The starting design is a 121-residue nanobody (VHH) set against a patch of helices and loops on 2-amino-4-hydroxy-6-hydroxymethyldihydropteridine diphosphokinase from Bifidobacterium. All structures and outcomes here are computed predictions, not measurements.

Target sequence: MPTARRTVIAMLSRSRDAERLFRSTVVLLDAVPGTQIEGISPLYHVSNLDGPDAMSAVLQLTTTLSPKPLAATLQALRRAHEGAIELDIVDMEGVRFDDADCTVPWPEARSRAAVLAPWLDMDPEANLGGKPVSFLLALAPDAMQVGMLSDNWIIGETQ

Starting nanobody: QVQLVESGGRLVQTGGSLRLSCAASGDTDSILDMGWFRQAPGKEREFVAAIRLRSGSTYYADSVAGRFTISRDNAKNTVALQMNSLKPEDTAIYYCAAIARSGLRLFLTYWGQGTQVTVSS

Computed backbone of the complex, before any changes:
Amino acid sequence: MPTARRTVIAMLSRSRDAERLFRSTVVLLDAVPGTQIEGISPLYHVSNLDGPDAMSAVLQLTTTLSPKPLAATLQALRRAHEGAIELDIVDMEGVRFDDADCTVPWPEARSRAAVLAPWLDMDPEANLGGKPVSFLLALAPDAMQVGMLSDNWIIGETQ
Amino acid sequence: QVQLVESGGRLVQTGGSLRLSCAASGDTDSILDMGWFRQAPGKEREFVAAIRLRSGSTYYADSVAGRFTISRDNAKNTVALQMNSLKPEDTAIYYCAAIARSGLRLFLTYWGQGTQVTVSS
């Protein structure tokens, strides 16, 4: 029996349709055999000086997929959304994996507030590489470029 | 607002021990985590140790694990760093940090002024 592992996925999109793309991704990931969504962060706005602003969110799930099959699944979801959503494996509990096309934990996550802020908001106990996510966020160079946008985006439009 | 005051930094010999202290005042109920970073001349500020105030869980950089111990005195909102078996590589300005949640769902980092630790050969 493959072991189910607690896993964190980062979502980012520069599309005006980002919220819908994120909701679609959540539904599709929850439908993957051996995979179950366990947590969803608030939606964050990401300011960008060099191009269009973005939205980001973080998911916590459990999965029996190993890193390479999971990465392949995320690539398939990215293609299903015509490349309008970026999906990355941030961390898998108990996993250190480094291959040409897949590295877990994601090396850039430790310095990306667009990942760290929603993750900390979802899970105040989050840690990465033996460090509290709060302390990584304190040093992230983009910390001033992110802000919480919506707490209840997963259920659709808020009236 | 949170104010942090560090103390205890000084010159010590290799192999010696030192205890740093950081006292928090102001809106201390908002603090999630407290801990220490350090910055040596010409280097980036790096994580040293942290304590989660709610659970008491502790975290250490690999370079200090087994030599440094972080602890908290809840009655005084004080965090201490006991540093043993000091090496010249531990020479740095040590900064206390507190990470707090704002009422607007923001995360704010408060920094102390720093305290110099110098470990001589």

Residues are numbered sequentially along each chain, not by an antibody scheme. The interface centres on target Phe135, which is surrounded by the binder's Asp33, Phe37, Phe47, Ala50 and Ile99. On one side, the binder's CDR2 loop meets the target loop running from Pro124 to Pro132. On the other, CDR3 lays Phe107 against target Leu120 and Leu137 and pairs two arginines with the target's Asp121 and Asp151. Each design below is made from the running best, initially this nanobody, and compared with it.

The first design puts tryptophan in place of Phe107, the CDR3 residue resting on target Leu120, Asp121 and Leu137. It is predicted to bind better and becomes the running best. Trp107 keeps those contacts, reaches target Ala117 and hydrogen-bonds to Asp121, while binder Leu32 comes to rest on target Leu120. The indole probably suits this site because it offers both a wider nonpolar face and an NH donor.

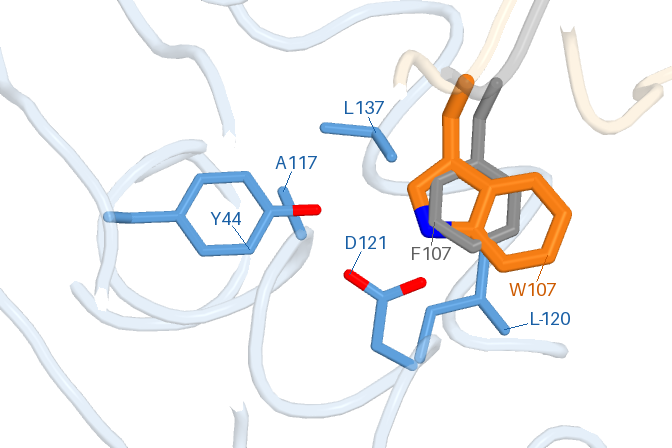
Tryptophan (orange) in place of Phe107 (gray), with target Tyr44, Ala117, Leu120, Asp121 and Leu137 in blue. Each close-up shows one of several predicted models, with close polar atoms joined by dashes; the discussion ignores those that don't recur across predictions.

Lysine in place of Arg101 alters the CDR3 residue that forms a salt bridge with target Asp121. Predicted binding is about the same, and arginine stays. Lysine makes the same bridge, which suggests that the positive charge matters more than the group carrying it.

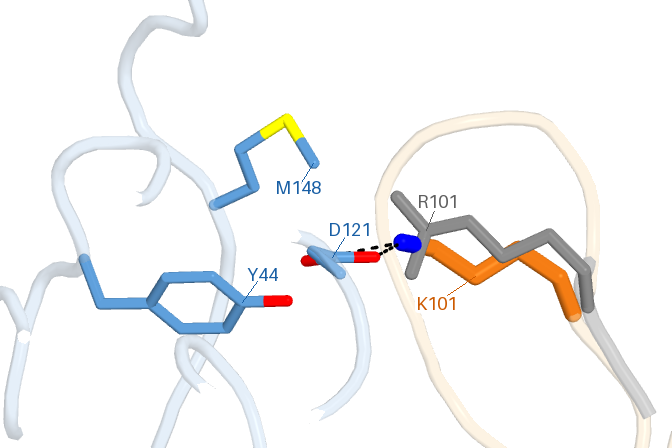
Lysine in place of Arg101, with target Tyr44, Asp121 and Met148.

The next design has proline in place of Gly103, a CDR3 residue with no lasting contact with the target. This replacement is predicted to improve binding and is carried forward. Proline makes no steady contact either, and binder Ile99 slips away from target Ala138, so the contacts do not explain the gain. Proline may stiffen the loop in a useful shape.

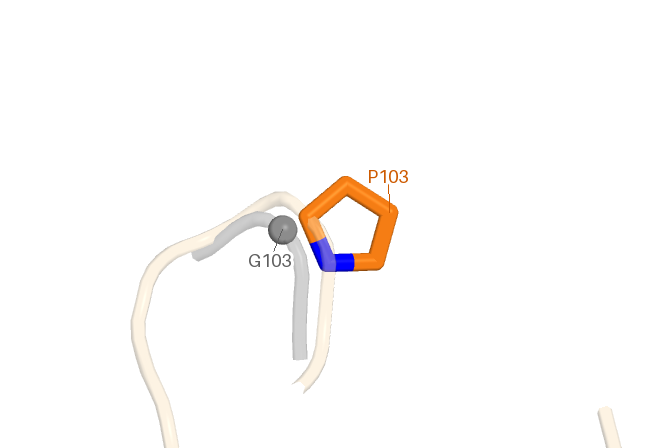
Proline in place of Gly103, with no target residue near enough to be drawn.

Proline in place of Gly35 changes a CDR1 residue that only grazes target Phe135. The design is predicted to bind far worse and is set aside. Proline itself presses on Phe135, as binder Tyr59 now does, but the binder's Phe37 loses that ring, and its Phe47 and Leu32 lose target Lys131 and Pro124, respectively. The added bulk or the constrained backbone probably disturbs the seating of Phe135.

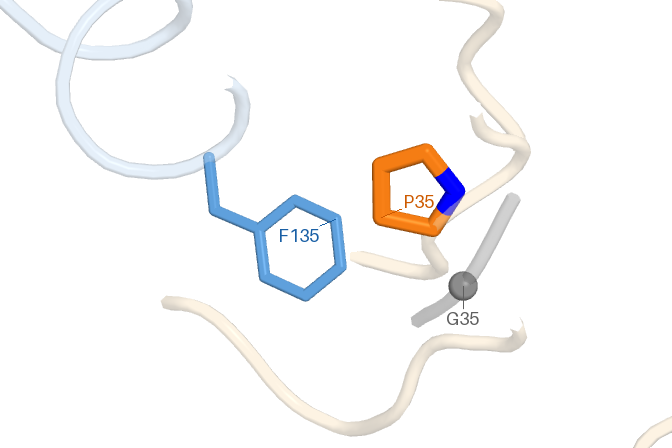
Proline in place of Gly35, beside target Phe135.

In CDR2, tryptophan in place of Tyr59 enlarges a ring that lies against target Asn127 and Pro132. Binding is predicted to be essentially unchanged, so tyrosine remains. Tryptophan holds Pro132 but not Asn127. Binder Arg52 also loses some contact with target Glu125, while binder Ile99 regains target Ala138. The larger ring seems to offer no net advantage.

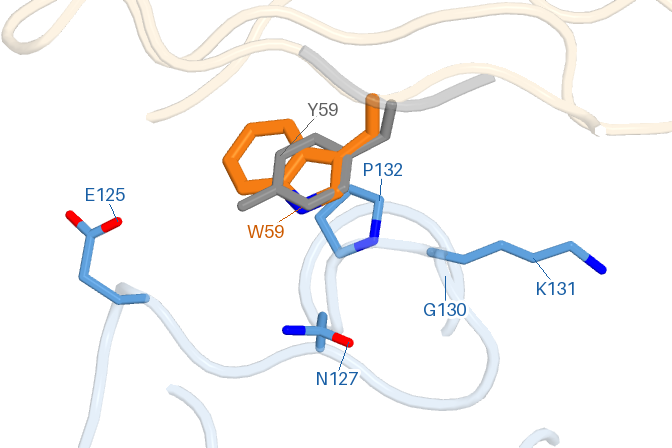
Tryptophan in place of Tyr59, with target Glu125, Asn127, Gly130, Lys131 and Pro132.

Two replacements come together next: phenylalanine in place of Met34, which brushes target Phe135 from CDR1, and valine in place of Trp107, which covers target Ala117, Leu120, Asp121 and Leu137. The pair is predicted to impair binding severely, and neither is kept. No reliable bound arrangement emerges. Valine lacks the indole's reach and its donor, and phenylalanine may crowd the nanobody's interior, but the two effects cannot be separated.

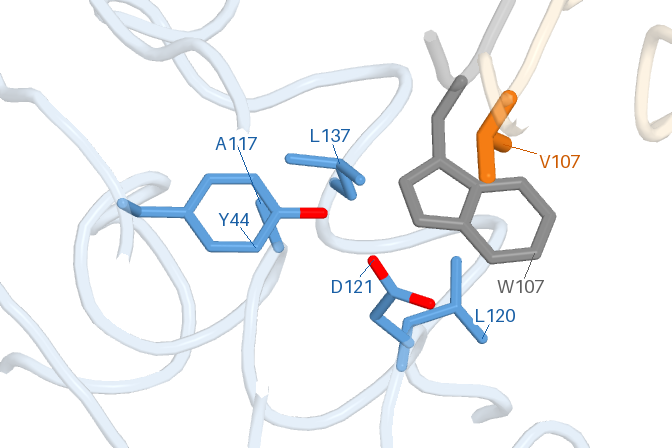
Valine in place of Trp107, with target Tyr44, Ala117, Leu120, Asp121 and Leu137.

Another design combines tryptophan in place of Leu53, a CDR2 residue without a steady partner, with leucine in place of Arg101, which bridges to target Asp121. It is predicted to bind worse and is dropped. Neither new side chain settles on the target. Asp121 loses both that bridge and its hydrogen bond from binder Trp107, although binder Arg105 now pairs with it. The missing charge is a plausible cause, but Trp53 may contribute.

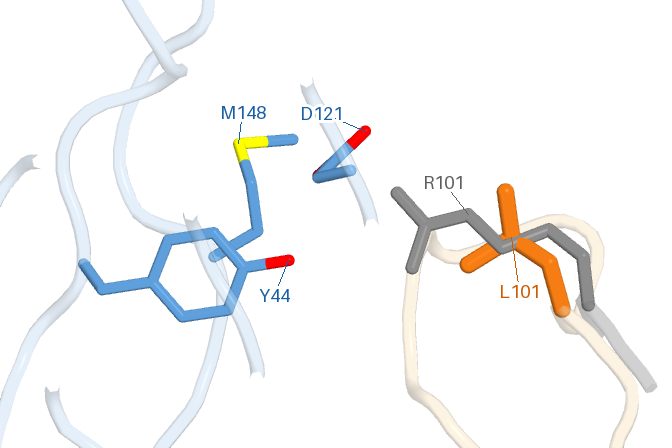
Leucine in place of Arg101, with target Tyr44, Asp121 and Met148.

Valine in place of Met34 puts a short, branched side chain at a position in marginal contact with target Phe135. This is predicted to impair binding, and methionine stays. Valine touches Phe135 just as lightly, but binder Ala50 parts from target Pro132. The effect is probably indirect, passed on through the nanobody's own packing.

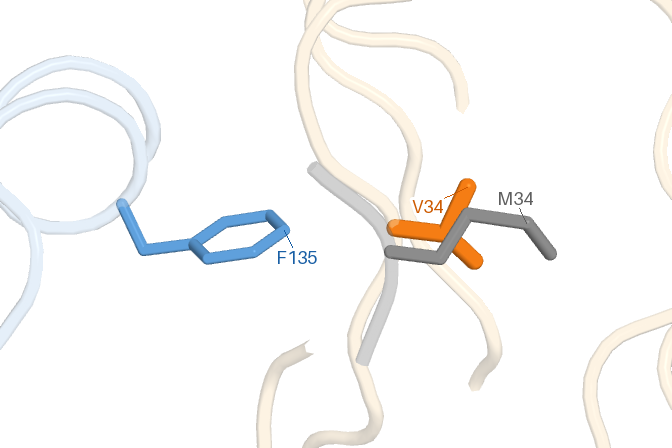
Valine in place of Met34, beside target Phe135.

With glutamine in place of Met34, the same position at the fringe of target Phe135 becomes polar. The design is predicted to bind about as well as the running best, which stands. The contacts do not change. Glutamine is unbranched and close to methionine in length, so shape may count for more here than hydrophobicity.

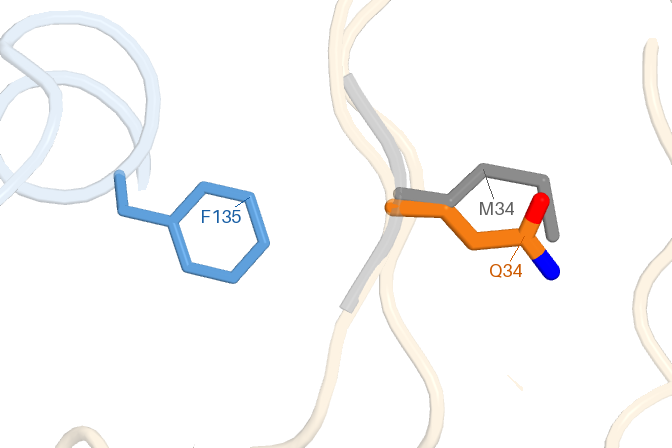
Glutamine in place of Met34, beside target Phe135.

Threonine in place of Tyr59 exchanges the ring on target Asn127 and Pro132 for a small hydroxyl-bearing side chain. The resulting nanobody is predicted to bind worse and is not retained. Threonine reaches only Pro132, and binder Ala50 loses its own contact with that proline. The side chain is probably too short to support this stretch of target loop.

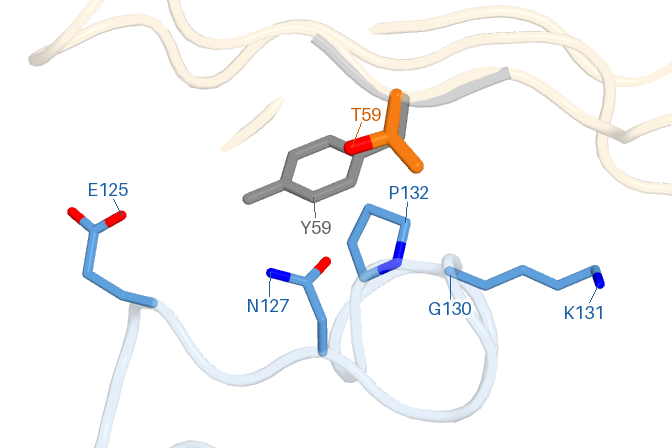
Threonine in place of Tyr59, with target Glu125, Asn127, Gly130, Lys131 and Pro132.

Glycine in place of Asp33 removes a CDR1 side chain that hydrogen-bonds to target Ser134 and leans on Phe135. It is predicted to impair binding greatly, so aspartate is kept. The complex can no longer be modelled with confidence, leaving no new contacts to read. Loss of a polar anchor at the centre is a likely reason, perhaps compounded by a looser backbone.

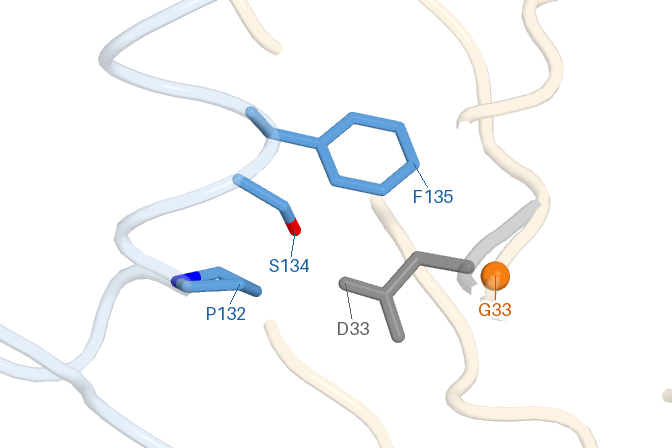
Glycine in place of Asp33, with target Pro132, Ser134 and Phe135.

Serine in place of Gly35 adds a small polar group where the binder skims target Phe135. This design is predicted to bind far worse, and glycine remains. Serine finds no steady partner, and the binder's Asp33, Phe47 and Ala50 lose their packing against target Phe135, Lys131 and Pro132, respectively. New hydrogen bonds from binder Arg52 and Trp107 to the target backbone evidently do not compensate. Even a small side chain appears to unsettle the central fit.

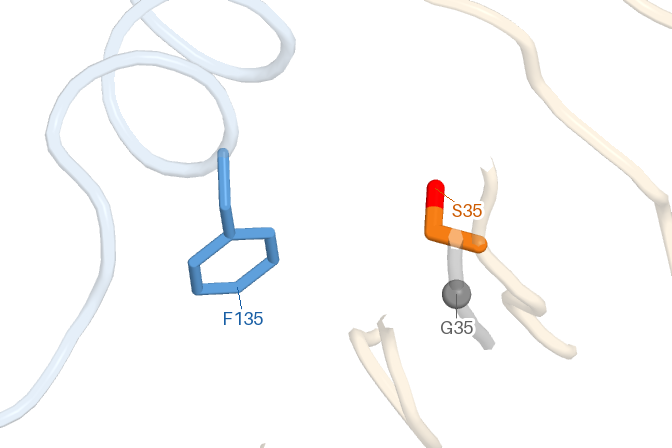
Serine in place of Gly35, beside target Phe135.

Methionine in place of Tyr59 sets a flexible chain where the ring meets target Asn127 and Pro132. Predicted binding stays level, and the running best is unchanged. Methionine keeps both contacts and adds target Lys131, while binder Arg52 and Trp107 gain hydrogen bonds. Taken with tryptophan and threonine, this suggests that the position needs enough reach but not necessarily a ring.

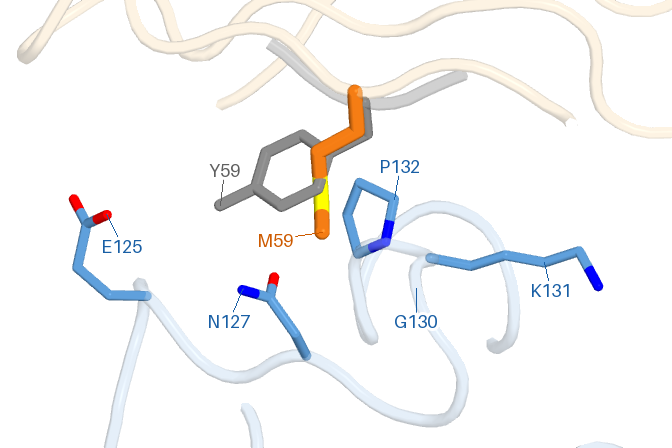
Methionine in place of Tyr59, with target Glu125, Asn127, Gly130, Lys131 and Pro132.

Tryptophan in place of Gly35 brings a large aromatic group to the site of glycine's faint contact with target Phe135. The replacement is predicted to impair binding sharply and is discarded. No dependable model of the complex results. Since proline, serine and tryptophan differ so much yet fare alike, the simplest inference is that there is no room for a side chain.

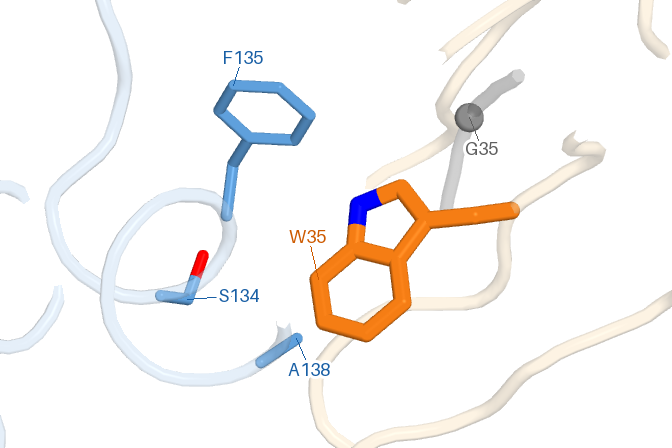
Tryptophan in place of Gly35, with target Ser134, Phe135 and Ala138.

A further design carries lysine in place of Arg52 in CDR2 and glycine in place of Ser102 in CDR3. Arg52 hydrogen-bonds to the backbone of target Pro124 and Glu125, lies along Glu125 and forms a salt bridge with it, whereas Ser102 has no steady contact. The design is predicted to bind better and becomes the running best. Lys52 keeps the Pro124 bond and the packing on Glu125 but neither polar link to that glutamate, which now hydrogen-bonds to binder Ser55. Gly102 finds no partner. Binder Ile99 regains target Ala138, and binder Trp107 trades its hydrogen bond with target Asp121 for one with the Ala117 backbone. Both loops may settle more comfortably, but neither replacement can be credited alone.

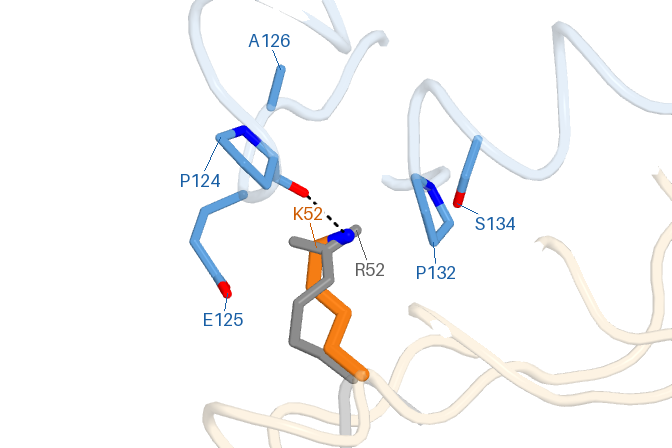
Lysine in place of Arg52, with target Pro124, Glu125, Ala126, Pro132 and Ser134.

This last design is the best overall. It carries Lys52, Gly102, Pro103 and Trp107, has a confidently modelled interface, and is predicted to bind far better than the starting nanobody.

Final nanobody: QVQLVESGGRLVQTGGSLRLSCAASGDTDSILDMGWFRQAPGKEREFVAAIKLRSGSTYYADSVAGRFTISRDNAKNTVALQMNSLKPEDTAIYYCAAIARGPLRLWLTYWGQGTQVTVSS

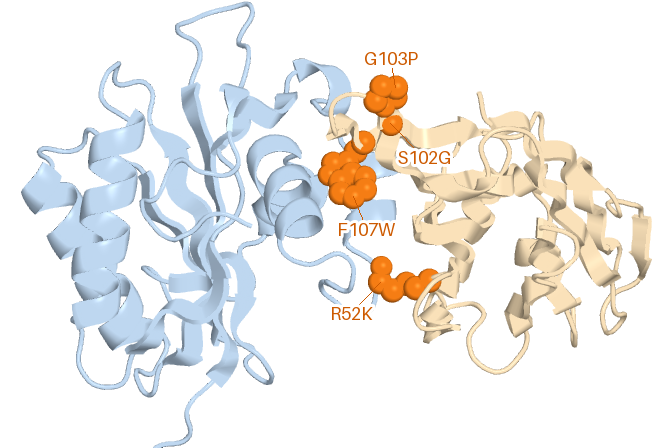
The whole final complex, with the target pale blue, the binder pale orange and the side chains that differ from the start as orange spheres.

For this target, the predictions favor a close fit around its Phe135. The binder's Phe37, Phe47, Ala50 and Ile99 supply the nonpolar lining, Asp33 adds a hydrogen bond to target Ser134, and binder position 35 is best left as glycine. Alongside, binder Thr109 and Trp111 cover target Ala138 and Leu139. In CDR3, the predictions favor tryptophan at 107 over target Ala117, Leu120 and Leu137, and apparently a positive charge at 101 facing target Asp121, with binder Arg105 bridging to both Asp121 and Asp151.

Elsewhere on the binder, they favor a long or aromatic side chain at 59 against target Pro132, an unbranched one such as methionine or glutamine at 34, proline at 103, and lysine at 52 together with glycine at 102. They argue against adding a side chain at 35, removing the one at 33, and placing short, branched residues at 34 or 59. Shrinking 107 or neutralizing 101 also looks unfavorable, although each is seen only alongside another replacement.